# Mutations in a minibinder against a DUF1642 domain-containing protein

A helical tryptophan, accompanied by two more on strands, marks the binding site on the target, a DUF1642 domain-containing protein from Lacticaseibacillus paracasei. The binder is a 73-residue helical miniprotein. All structures and effects on binding are computed estimates, untested by experiment.

Target sequence: MSEEKLYAVKTDEGEFLSFSDDGDSVWNKAVGHFETDKQKARSWAYNRGGHVVTFVEEPEKVVLTKEQAEIVEEARVSDIPATHISCYTDAYNSEESLLIKAYVNGYTVAKEKKYNVKVPKKWSGDDKHYWSKIRDGSVMLMWAYLSNKDYVIPNQQFTEAEIEHYGLQDCEKEEVTDDGK

Starting binder sequence: SIPSDEEVERIVRELARTDRPRMERALNKMMELKPDHKEFVAFMLKQGNSKESILIQLGQARPKLFQEALRLA

Predicted starting complex, target first:
Amino acid sequence: MSEEKLYAVKTDEGEFLSFSDDGDSVWNKAVGHFETDKQKARSWAYNRGGHVVTFVEEPEKVVLTKEQAEIVEEARVSDIPATHISCYTDAYNSEESLLIKAYVNGYTVAKEKKYNVKVPKKWSGDDKHYWSKIRDGSVMLMWAYLSNKDYVIPNQQFTEAEIEHYGLQDCEKEEVTDDGK
Amino acid sequence: SIPSDEEVERIVRELARTDRPRMERALNKMMELKPDHKEFVAFMLKQGNSKESILIQLGQARPKLFQEALRLA
């Protein structure tokens, strides 16, 4: 998507050009007329005073994986940041360009997928029990009905890495979504 | 009557303090009465859970089976 530029006319004192209902020049520090045609803004500056200023929409931050964000932050402390990014990225997938953009403009980290993991029906006697973690870093698992009301607790949410860690790969899983499922 | 989740936990924790061999026999009976529980118990022991915790969870999920297992223990 191409970036759109807007132009306005501004005095050295920070006032912006706009127009009254009758077409007379109005100068105001808080409000101005924006124009997409640079030559039209230049004409206003020539005829009405002031100078042209260019506005761009603030760039949207790119979304990175956790690994990609680590590469960017390592580059920030490197004496050779461009070389660092190039060494750790795959140019054929546009990853280098993505990380350079993240380095310059900032980034957000992708939300890691979370899952609710079912306890096999043969063990619990139904299909409504889910694995629950008892403590952070603990290997203790228990089962409970899925809570989706007053306390959707994170201890029933597993990353793929946690599923592997606890040996739950063979269990049915359901992806957790923003609407509580 | 069928014991509540709280009653199952209380019974098992008291057995673990006063008659641990009977608590362990009850867990064995849960596995004898429903052999699918053998795989579950093996999995949970591998995760580091105690036999006490495992019996509580099974008894809460299957309270009628728990009552029978305890009677036979």
């Amino acid at each position: 998507m191409s970036e759109e530029k807007l132009y306005a006319v501004k005095t050295d004192e920070g006032e912006f050009l706009s127009f009254s209902d009758d077409g007379d020049s109005v100068w105001n520090k808080a409000v101005g007329h924006f124009e997409t045609d640079k030559q039209k803004a230049r004409s206003w500056a020539y005829n009405r005073g002031g100078h042209v200023v260019t506005f761009v929409e603030e760039p949207e931050k790119v979304v990175l994986t956790k690994e990609q964000a680590e590469i960017v932050e390592e580059a920030r402390v490197s004496d050779i940041p461009a070389t660092h990014i190039s060494c750790y990225t795959d140019a054929y997938n546009s990853e280098e360009s993505l990380l350079i953009k993240a380095y310059v403009n900032g980034y957000t980290v992708a939300k890691e997928k979370k899952y609710n993991v079912k306890v096999p029906k043969k063990w619990s006697g139904d299909d409504k029990h889910y694995w629950s973690k008892i403590r952070d870093g603990s290997v203790m698992l228990m089962w409970a009905y899925l809570s989706n009301k007053d306390y959707v607790i994170p201890n029933q949410q597993f990353t793929e890495a946690e599923i592997e860690h606890y040996g739950l790969q063979d269990c049915e899983k359901e992806e957790v979504t923003d609407d509580g499922k | 009557s069928i014991p509540s989740d709280e009653e199952v936990e209380r019974i098992v924790r008291e057995l673990a303090r006063t008659d641990r061999p009977r608590m362990e026999r009850a867990l064995n009976k849960m596995m004898e009465l429903k052999p699918d529980h053998k795989e579950f118990v093996a999995f949970m022991l591998k995760q580091g859970n105690s036999k006490e915790s495992i019996l509580i969870q099974l008894g809460q999920a299957r309270p009628k089976l728990f009552q029978e297992a305890l009677r036979l223990a």

That tryptophan is target W123, and its companions are W131 and W143. Binder helix 3 lies across this aromatic surface and reaches target Y166, while helix 4 meets target M142 and W143. Each trial mutates the working design, the best binder so far.

Trial 1. E39D shortens a helix 3 glutamate that forms a salt bridge with target K122 and rests against W123. The change is computed to be neutral and is not kept. D39 retains the W123 contact without the salt bridge, suggesting that the charge pair contributes little.

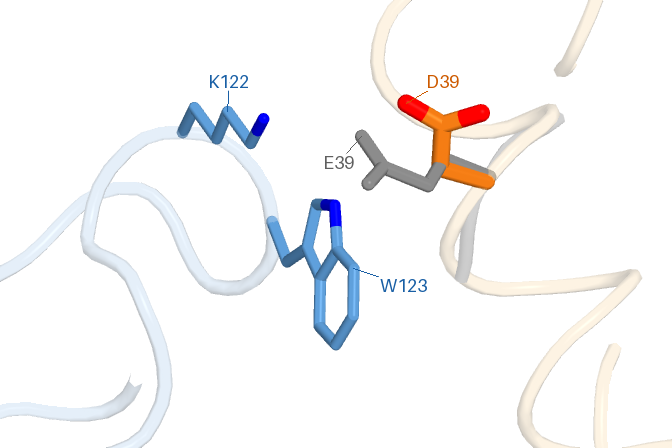
E39D beside target K122 and W123, with the old side chain gray, the new one orange and target residues blue. Each close-up shows one of several predicted models, with close polar atoms joined by dashes; the text follows the consensus of the predictions, so the two can differ.

Trial 2. F43W enlarges a helix 3 ring seated among target W123, W131, L141 and L168. The mutant underperforms the working design in silico. It cannot be placed reliably on the target, possibly because the indole is too large for this pocket.

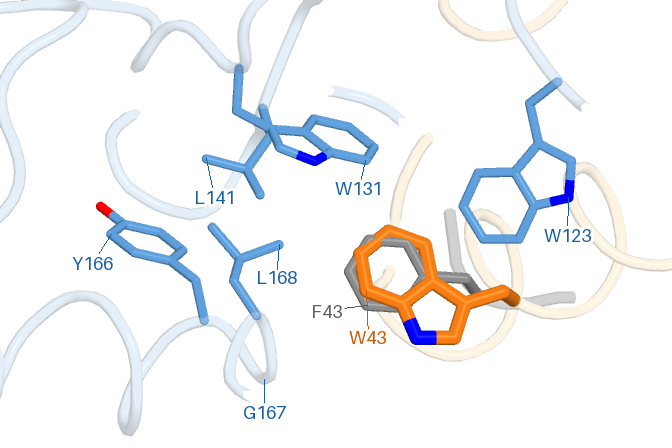
F43W among target W123, W131, L141 and L168.

Trial 3. E39F puts an aromatic ring in place of the glutamate touching target K122 and W123. The mutation is computed to be unfavorable, and no dependable binding arrangement emerges. Since aspartate is tolerated, bulk or lost polarity is a likelier cause than the missing salt bridge.

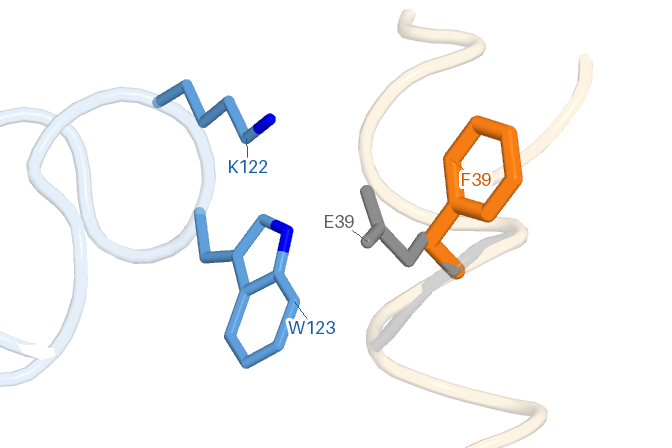
E39F next to target K122 and W123.

Trial 4. D36S in helix 3 is combined with S53P and A61S in helix 4. Binder D36 touches target K122 and hydrogen-bonds through its backbone to W123, S53 has no steady partner, and A61 meets target W143. Together the mutations are predicted to destabilize the complex. S36 only grazes its partners, P53 reaches target M140, and S61 stays against W143. Looser contact at position 36 or proline strain in the helix could be responsible.

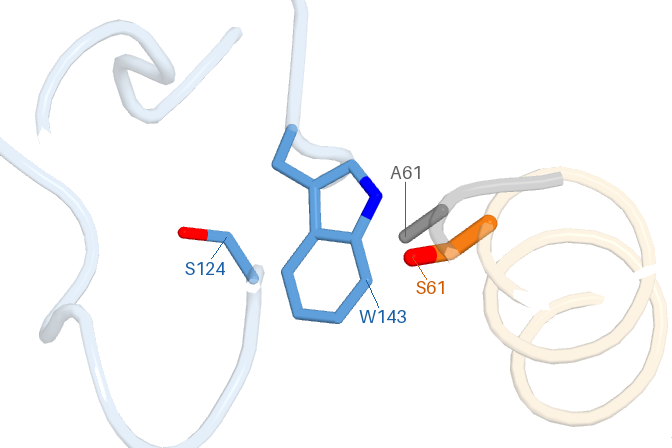
A61S near target S124 and W143.

Trial 5. D36I, Q57W and R62Y replace polar residues with more hydrophobic ones. Binder D36 contacts target K122 and W123, Q57 on helix 4 lies against M142 and W143 and hydrogen-bonds to the latter, and loop residue R62 bonds to the W123 backbone. The combination underperforms severely in silico. No trustworthy pose results; lost hydrogen bonds may contribute, but no single mutation can be blamed.

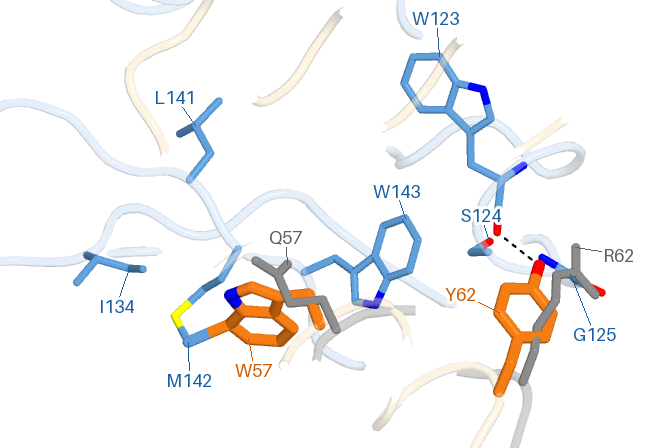
R62Y and Q57W with target W123, M142 and W143.

Trial 6. Q47N shortens a helix 3 amide that hydrogen-bonds to the backbone of target Y166. It is predicted to stabilize the complex and enters the working design. N47 keeps that bond and adds contact with target L141. Binder N49 and S50 gain hydrogen bonds to the backbones of target L141 and S138, respectively, although D36 loses its K122 contact. The shorter amide probably lets the adjoining loop settle closer.

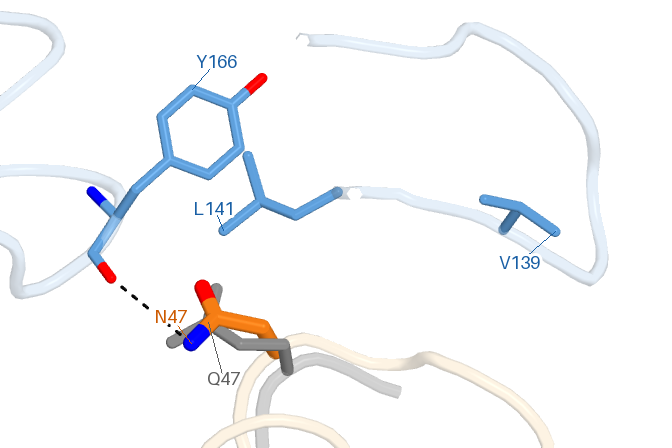
Q47N beside target V139, L141 and Y166.

Trial 7. D36S, now alone, replaces the aspartate whose backbone bonds to target W123. The result is computed to be unfavorable. S36 merely brushes K122 and W123, and binder R62 loses a bond that it makes to the K122 backbone in the working design. Aspartate may help position this end of helix 3.

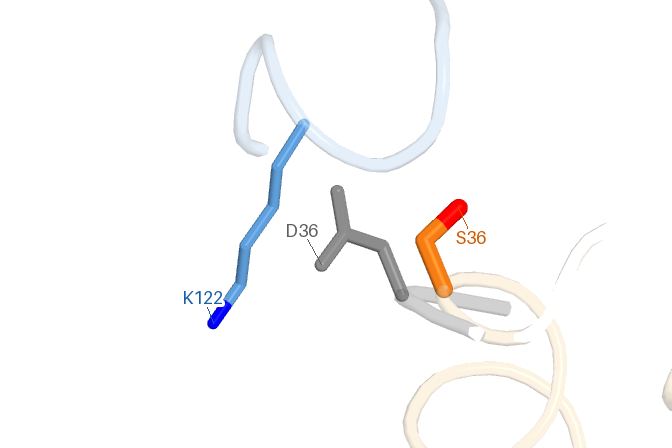
D36S near target K122.

Trial 8. H37W enlarges a helix 3 residue that hydrogen-bonds to the backbone of target W123. The mutant outperforms the working design in silico and replaces it. W37 preserves the bond and also presses against W123. Binder K34 gains a bond to the target K122 backbone as R62 loses its own, and Q57 no longer packs against W143. The indole likely helps by combining a hydrogen-bond donor with a broader surface.

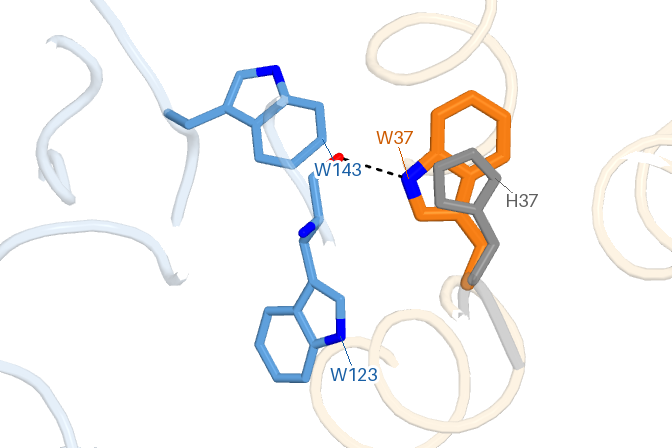
H37W with target W123 and W143.

Trial 9. F40H introduces a polar ring where helix 3 meets target W123, W131 and W143. It is predicted to destabilize the complex strongly, and the binder's placement becomes uncertain. Burying an imidazole among these tryptophans probably sacrifices hydrophobic contact and leaves its nitrogens without partners.

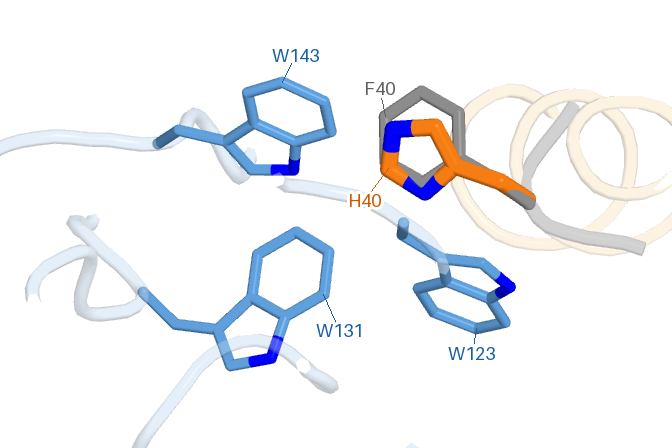
F40H among target W123, W131 and W143.

Trial 10. N47R substitutes a long cation for the asparagine that touches target L141 and Y166 and bonds to the Y166 backbone. This variant underperforms in silico. R47 contacts Y166 and G167 and bonds to both backbones, but leaves L141. Binder F43 also loses L141 and G167, and N49 loses its L141 bond, suggesting that arginine disturbs its neighbors' fit.

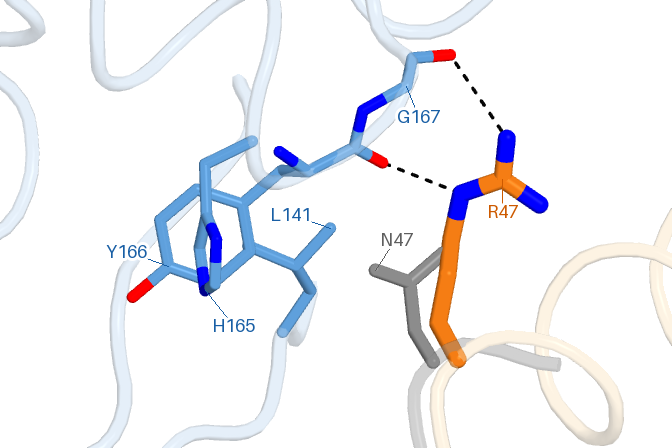
N47R beside target L141, Y166 and G167.

Trial 11. K46R exchanges basic residues at a helix 3 position with no lasting target contact. Predicted binding is essentially unchanged, so the working design stands. R46 likewise finds no partner, and the loss of a bond from binder Q57 to the target L141 backbone has no evident cost.

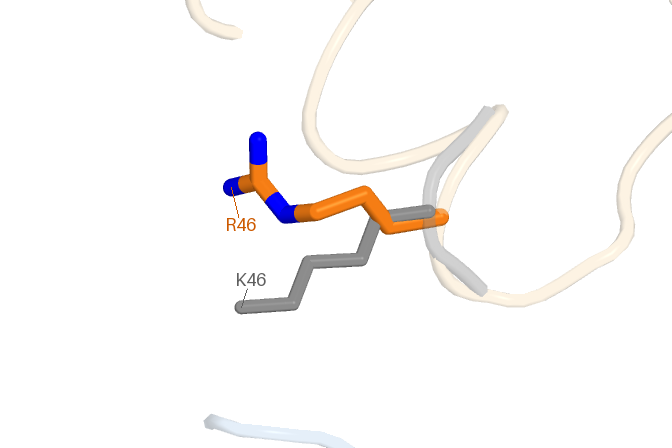
K46R, with no target residue near enough to draw.

Trial 12. T18N alters a helix 1 threonine that does not engage the target. The mutant performs about equally in silico and is not adopted. N18 also stays off the interface, which probably explains the indifference.

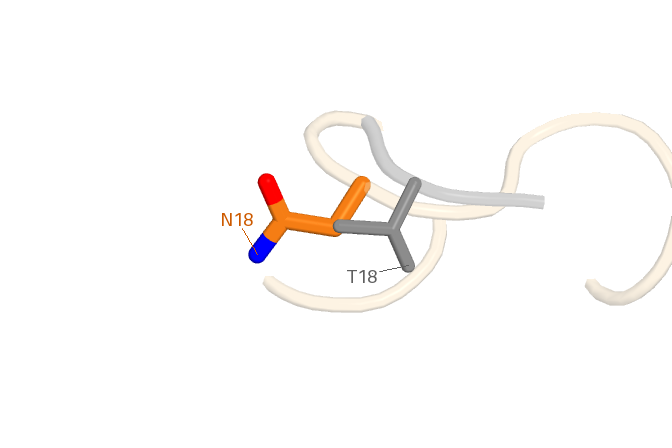
T18N, with no target residue within drawing range.

Trial 13. K34Y, F43I and K46R are made together. Binder loop residue K34 bonds to the target K122 backbone, F43 contacts target W123, W131, L141, G167 and L168, and K46 has no steady partner. The set is computed to be favorable, and all three are carried forward. Y34 keeps the bond and adds packing against K122, I43 touches only W123 and W131, and R46 remains free. Binder Q57 regains W143 packing but loses its L141 bond, while E39 loses its salt bridge and approaches the like-charged target D170. Because K46R alone is neutral, the gain plausibly comes from position 34, position 43 or both.

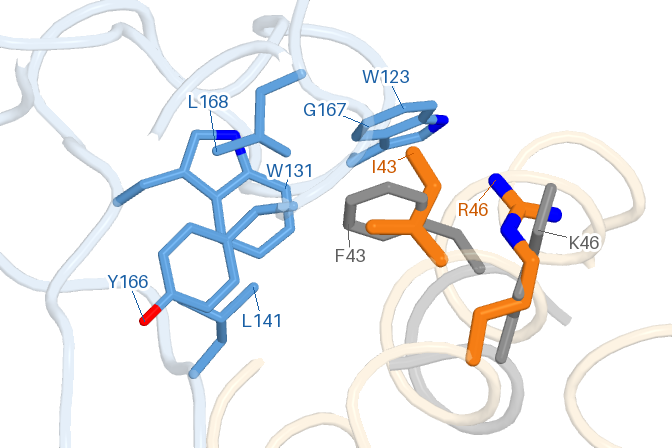
F43I and K46R with target W123, W131, L141 and L168.

Trial 14. N47K places a flexible, charged chain where asparagine meets target L141 and Y166. The mutation is computed to be highly unfavorable, with no credible bound pose. As with arginine, the side chain may be too long for this close approach.

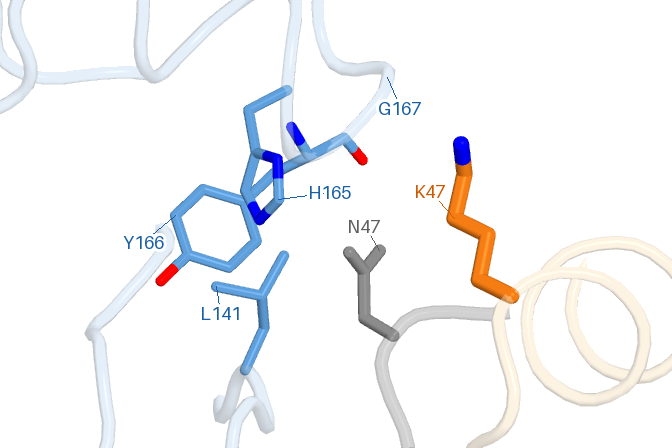
N47K near target L141, Y166 and G167.

Trial 15. N47H swaps the same amide, lying against target L141 and Y166, for a ring. It underperforms the working design by a wide margin in silico. H47 keeps the Y166 packing and hydrogen bond but loses L141, while binder S50 loses its bond to target S138 and Q57 its packing on W143. The Y166 bond appears insufficient without a compact fit.

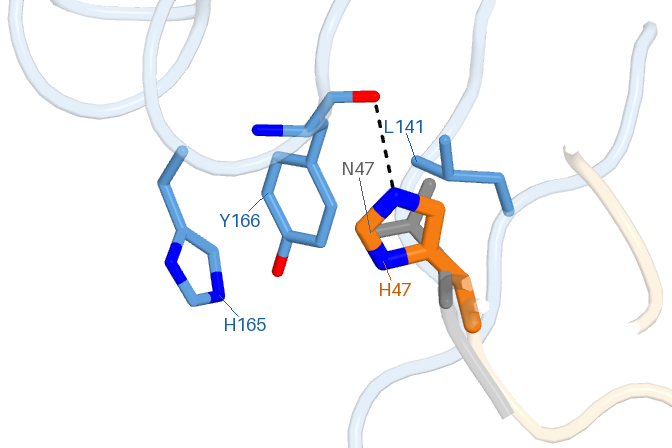
N47H beside target L141, H165 and Y166.

The best design carries K34Y, H37W, F43I, K46R and Q47N. It far outperforms the starting binder in silico, and its interface is modeled with confidence.

Final binder sequence: SIPSDEEVERIVRELARTDRPRMERALNKMMELYPDWKEFVAIMLRNGNSKESILIQLGQARPKLFQEALRLA

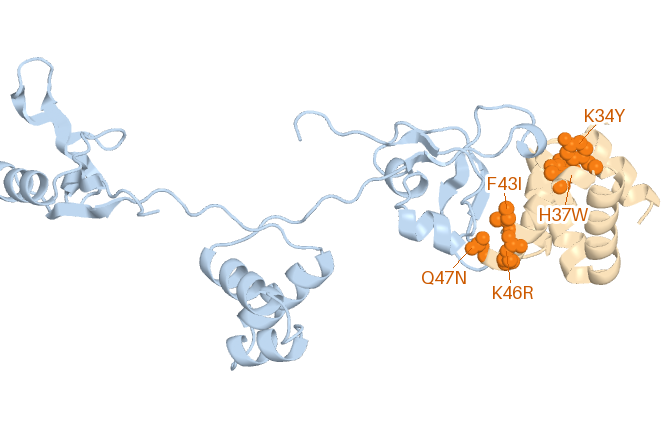
The final complex, with the target pale blue, the binder pale orange and side chains that differ from the start as orange spheres.

The predictions favor a hydrophobic center against target W123, W131 and W143, built from binder F40, I43, M44, L58 and A61. At its edge, they favor aromatics that both pack and hydrogen-bond to the target backbone: W37 and, less certainly, Y34, which like I43 is tested only in combination. Position 47 prefers a short amide, accompanied by bonds from binder N49 and S50 to the target backbone between S138 and L141. Aspartate is preferred to serine at 36, Q57 supplies a bond to the target W143 backbone, and either acidic residue serves at 39. The models argue against histidine at 40, tryptophan at 43, phenylalanine at 39, and long basic or ring-shaped side chains at 47.